# Reading a minibinder interface on RimM

RimM is a ribosome maturation factor, here from Mycobacterium leprae. Its binding site in this series combines exposed strands, acidic side chains and a hydrophobic surface near the C terminus.

The target sequence: MHAHGALLELTIGRVVKAHGIGGEVVVEIRTDDPASRFCPGNILRAKDFPRGGPERRYTVVYAREHGARLLVRLAGVSDRDAADALRGSLFVIDSLDLPPIDEPDTYYDHQLEGLQVRTMMGRDVGVVAEVLHTAAGELLAVRCDSGEVLVPFVGAIVKLVSLDDGIVEIDPPKGLLDL

The starting 94-residue minibinder: RSKNKATIDRDVLFSQEQYEELFKLVKEFIKEGEKGDIEEAFKKYLSKIEDYIEELKKIISEEDAENGYLFFKAVLEAYKKRLLRKRREEELRR

The binder's N-terminal strand and flanking loops run between target residues D105–D109 and F153–G155. Its helix 1 lies over target P173, and helix 3 sits near target L139 and L150. All structures and binding outcomes here are predictions, with no experimental measurements behind them.

Each variant is built from and compared with the reference, the best design so far. Mutations carry forward only when a variant becomes the reference.

## The N-terminal segment and helix 3

Is predicted binding stronger or weaker with T7→K/I8→L? Weaker. On the binder's strand, lysine gives up threonine's hydrogen bond to target T106 and its contact with D105. L8 keeps isoleucine's partners, but neighbouring D9 loses a backbone hydrogen bond to target F153. Either mutation could be disturbing the local fit.

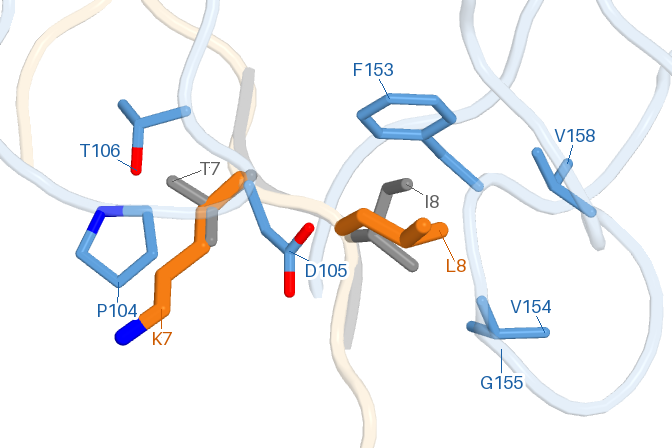
T7→K/I8→L near target D105, T106 and F153, with old side chains in gray, new ones in orange and target residues in blue. Dashes in these pictures mark polar contacts in a single prediction; the description keeps to bonds found in a majority of the models.

Is R1→S/N4→R/I8→L expected to increase affinity? No, a decrease is expected. The binder's opening loop loses the salt bridge from R1 to target E138 and the hydrogen bond from N4 to target D32, with R4 lying against target H133 instead. Leucine at position 8 is again a suspect, though its effect is not isolated.

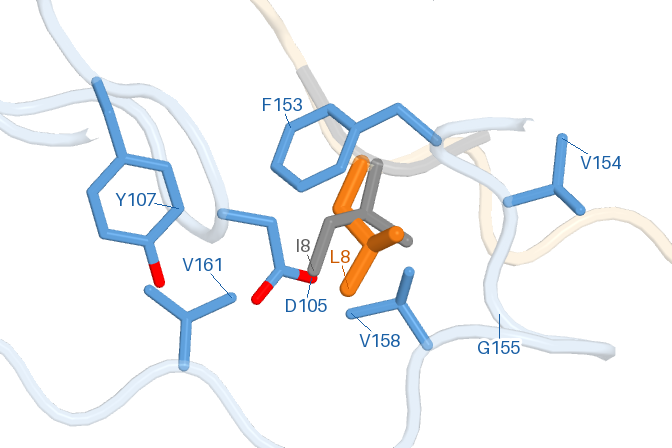
I8→L among target D105, F153, V154, G155 and V158.

Up, down or flat: where does F71→V/R82→N send predicted binding? Flat. On helix 3, the smaller valine keeps target P152 but lets go of A136, G137 and L139. N82 replaces salt bridges to target E130 and E148 with a hydrogen bond to E148. New contacts, including binder L70 against target A136, may compensate.

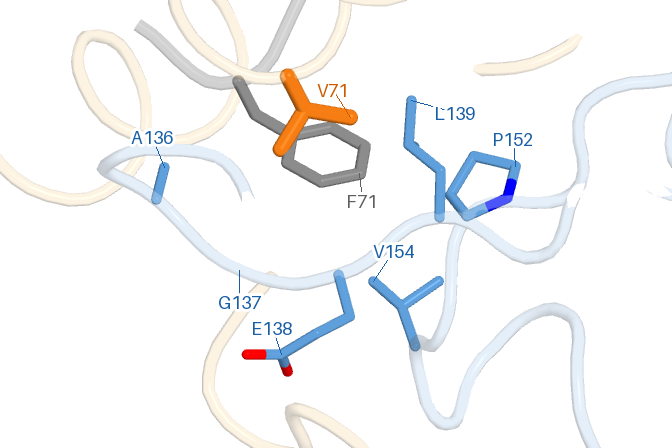
F71→V beside target A136, L139 and P152.

How does T7→L/I8→Y/Y79→I affect the modelled bound state? It is destabilised. The binder shifts, with L7 taking over the hydrophobic patch around target F153 and V158 that I8 occupies in the reference. Y8 retains only target V154, losing the backbone bond to D105. On helix 3, I79 still touches target L150 but lacks a hydroxyl to bond with its backbone. Any of these changes could contribute.

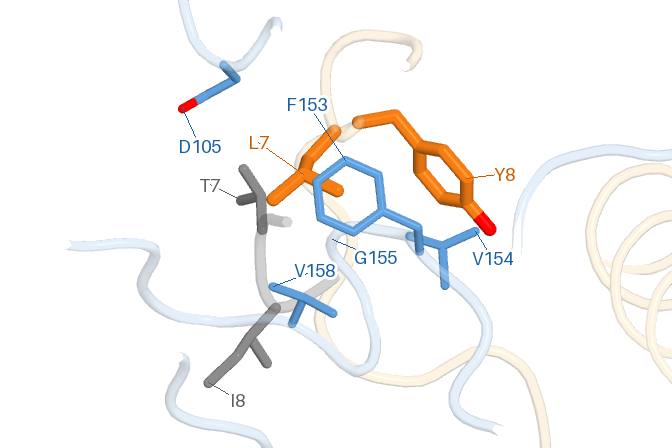
T7→L/I8→Y near target F153, V154 and V158, with the old binder laid onto the new pose.

## The loops flanking the strand

Does R1→S/D9→N make predicted binding stronger or weaker? Stronger, and this variant becomes the reference. S1 meets target E138 through a hydrogen bond in place of a salt bridge. N9 preserves the backbone pairing with target F153 and G155 and adds a hydrogen bond to the A136 backbone. A neutral amide may suit this acidic site better than aspartate, but the mutations share the credit.

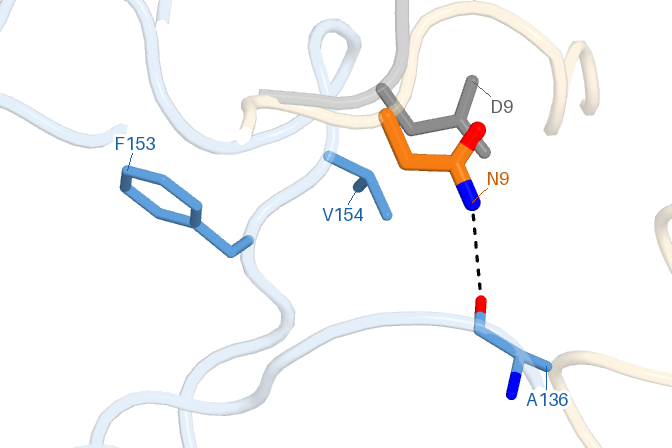
D9→N beside target A136, F153 and V154.

Should we expect higher affinity from S2→P/T7→K/F71→V? Yes, an increase is expected, and all three mutations join the reference. P2 loses serine's backbone bond to target H133 and only grazes D32. K7 exchanges the hydrogen bond to target T106 for a salt bridge with E103, while V71 gives up target L139 but holds P152 and V154. Proline may help by restricting a flexible loop.

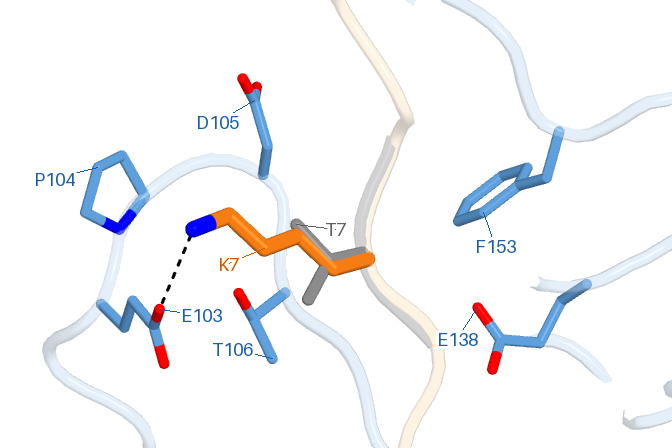
T7→K near target E103, D105, T106 and E138.

Does computed binding go up, go down or stay flat with K3→S/V26→F? Probably down. Binder position 3 leaves target H133 to hydrogen-bond with T31 and the D32 backbone. On helix 1, phenylalanine meets target L179 just as valine does, so its bulk finds no new partner. The contacts offer no clear cause.

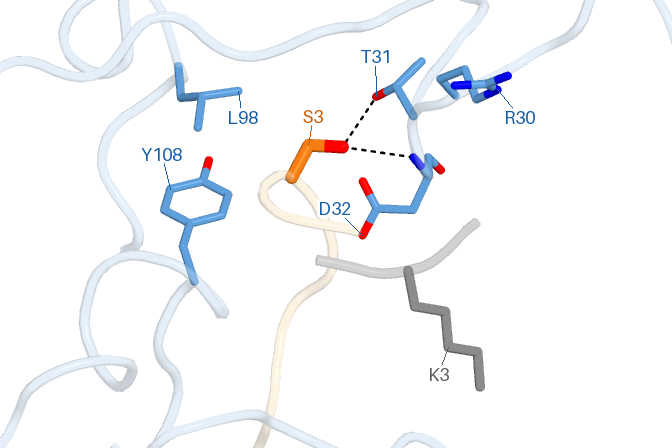
K3→S near target R30, T31 and D32, with the old binder superimposed on the new pose.

What does P2→S do to the predicted bound state? It destabilises it. Serine recovers the backbone bond to target H133 and rests against D32, while binder I30 and V71 lose touch with target L179 and V154, respectively. This single reversal shows that proline contributes, plausibly through loop shape, since it makes so little contact itself.

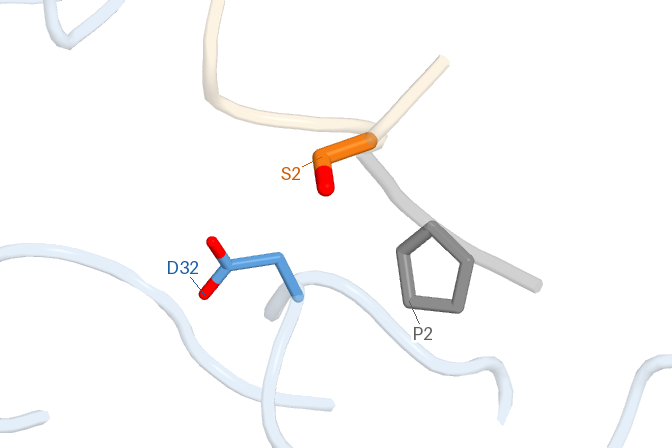
P2→S beside target D32, with the old binder laid onto the new pose.

Stronger or weaker: which describes predicted binding with K5→N? Neither; it is about equal. At the start of the strand, asparagine keeps target Y108, loses I101 and T106, and hydrogen-bonds with D32 and, through its backbone, D109. Polar contacts seem to offset the packing of lysine's longer chain. The reference keeps K5.

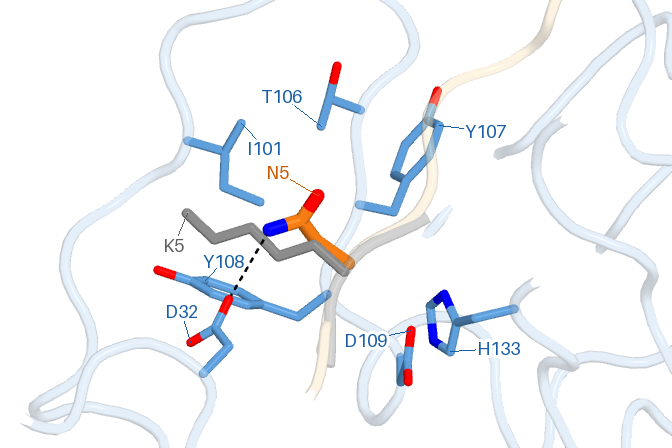
K5→N among target D32, I101, Y108 and D109.

Is N4→G/F23→L expected to raise affinity? No, essentially no change is expected. Glycine sheds contacts with target D32 and Y108 but preserves the backbone pairing with D109, which needs no side chain. On helix 1, leucine still covers target P173 and L176 while losing P152, I157 and L179. Fresh contacts from binder P2 to target L10, T11 and I12 may balance the losses.

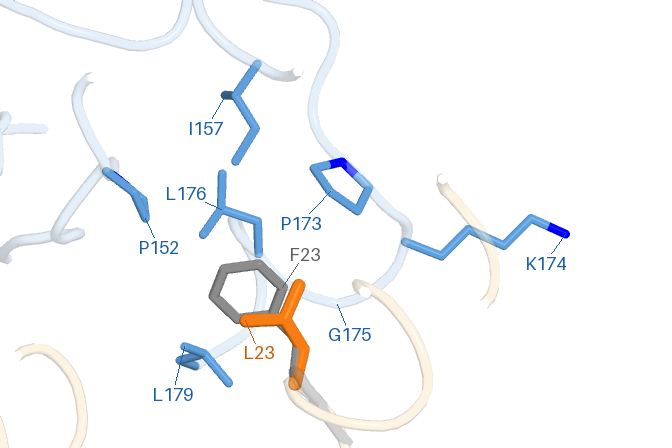
F23→L facing target P152, I157, P173, L176 and L179.

## Along the strand and its neighbours

Is predicted binding up, down or flat with N4→R/A6→N/R82→H? Down, by a large margin. R4 leaves target D32 and Y108 for H133, and H82 loses the salt bridge to target E148. N6 gains hydrogen bonds to target Y107, D109 and H133, yet puts a larger, polar group into alanine's place against F153. Crowding or burial of that amide may be costly, though this variant cannot separate the causes.

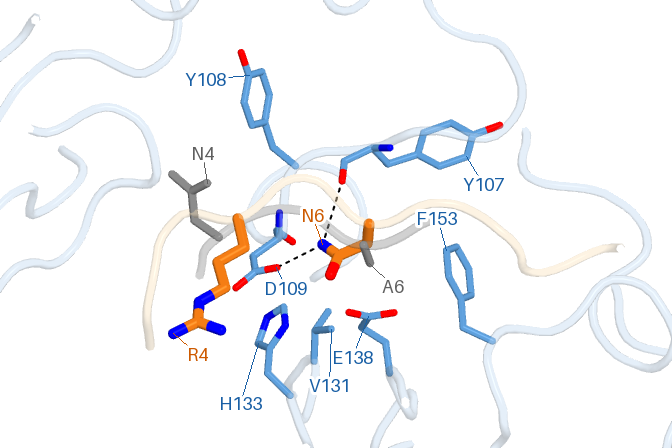
N4→R/A6→N near target Y107, D109, H133 and F153.

How would you describe the modelled bound state after P2→I/N4→R/K7→T? Destabilised. I2 reaches target R30, R4 again turns to target H133, and T7 regains its bond to target T106 at the expense of the E103 salt bridge. Losing proline is a plausible cause, given P2→S, although R4 also keeps appearing in unfavourable combinations.

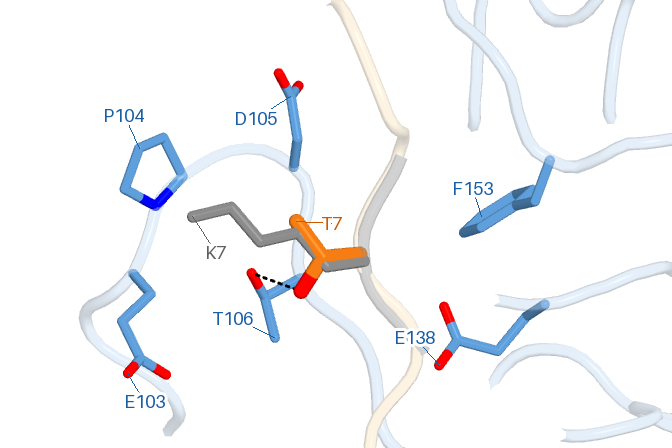
K7→T beside target E103, D105 and T106.

Would I8→Y alone give stronger or weaker predicted binding? Far weaker. Tyrosine retains isoleucine's contacts with target D105, F153 and V154, reaches G155 and hydrogen-bonds to the V158 backbone. Next door, however, binder K7 loses its hold on target E103 and D105. The bulky ring may fit only by straining the strand, a cost that extra contacts need not repay.

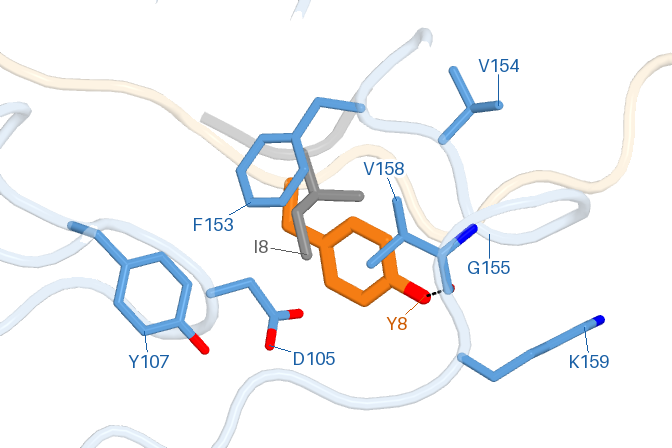
I8→Y among target D105, F153, V154, G155 and V158.

Is an affinity gain expected from K7→M? No, it is predicted to stay about the same. Methionine loses the salt bridge to target E103 and the contact with D105, while the backbone bond to E138 survives. That suggests the charge at this strand position is dispensable.

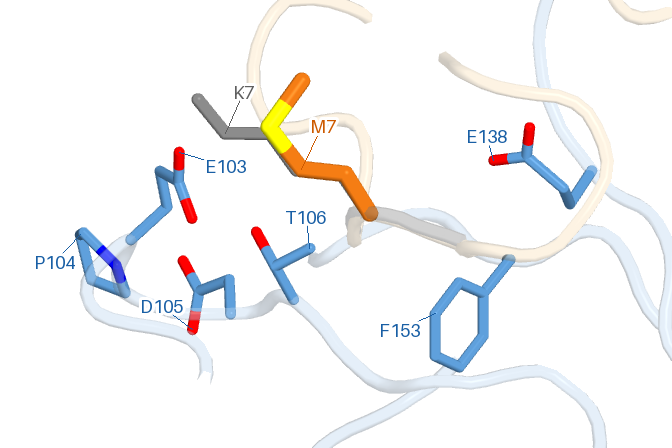
K7→M near target E103, D105 and E138.

## Helix 1 and the target's C-terminal region

Up, down or flat: what is the binding prediction for Q16→Y? Flat. Glutamine only brushes target D171, P172 and P173, whereas tyrosine leans on P173 and hydrogen-bonds to the K174 backbone. The closer contact brings no clear benefit, so the reference keeps Q16.

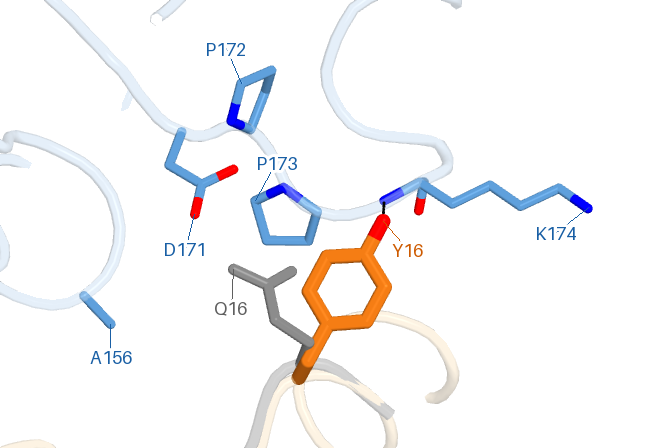
Q16→Y beside target D171, P172, P173 and K174.

What is the impact of Y19→M on the computed bound state? It is slightly stabilised, and this variant becomes the reference. Methionine touches the same target residues as tyrosine: A156, I157 and P173. A flexible, nonpolar chain may settle more comfortably on this hydrophobic patch. Nearby, binder Q16 gains a hydrogen bond to the target D171 backbone.

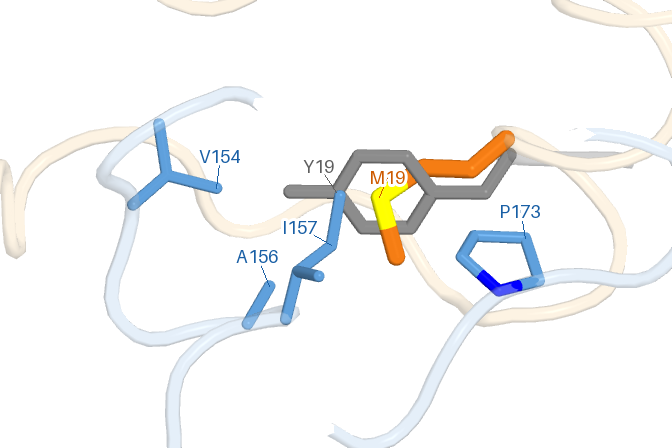
Y19→M against target A156, I157 and P173.

Is modelled binding stronger or weaker with E20→G? Neither; it is about equal, and E20 stays. Glutamate lies against target K174 without forming a salt bridge, and glycine scarcely reaches K174 or P173. Despite the opposite charges, the original pairing appears to contribute little.

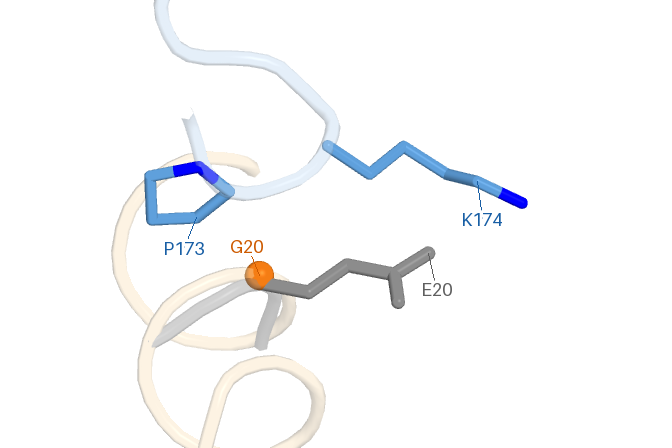
E20→G beside target P173 and K174.

## The interface as a whole

The best design carries R1→S/S2→P/T7→K/D9→N/Y19→M/F71→V and is predicted to bind far better than the start, with a confidently modelled interface.

Its sequence: SPKNKAKINRDVLFSQEQMEELFKLVKEFIKEGEKGDIEEAFKKYLSKIEDYIEELKKIISEEDAENGYLVFKAVLEAYKKRLLRKRREEELRR

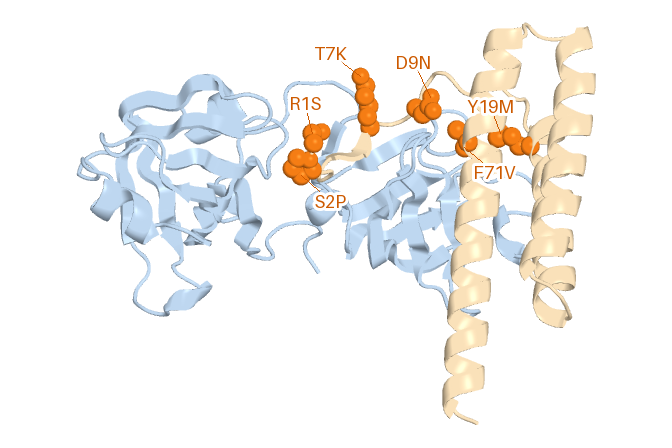
The final complex, with the target in pale blue, the binder in pale orange and side chains that differ from the start as orange spheres.

The predictions favour a binder whose backbone pairs with the target's: binder positions 4, 6 and 8 with target D109, Y107 and D105, and position 9 with target F153 and G155. Along this stretch, they favour proline at 2, a small alanine at 6 and a branched, hydrophobic isoleucine at 8. Serine at 1 and asparagine at 9 are supported as a pair.

On helix 1, the models place hydrophobic side chains at 19 and 23 around target P173, with methionine slightly preferred to tyrosine at 19. On helix 3, Y79 bonds to the target L150 backbone and R82 pairs with target E148, though neither is tested alone. Binder positions 5, 7, 16 and 20 each tolerate a substitution, and 23 and 71 accept smaller hydrophobic residues in combination with other mutations.

The predictions argue most clearly against tyrosine at 8 and against giving up proline at 2. Leucine at 8, arginine at 4 and asparagine at 6 also deserve caution, although they appear only in combinations. Around this strand, the models seem to reward side chains that preserve the backbone's fit more than those that simply add contacts.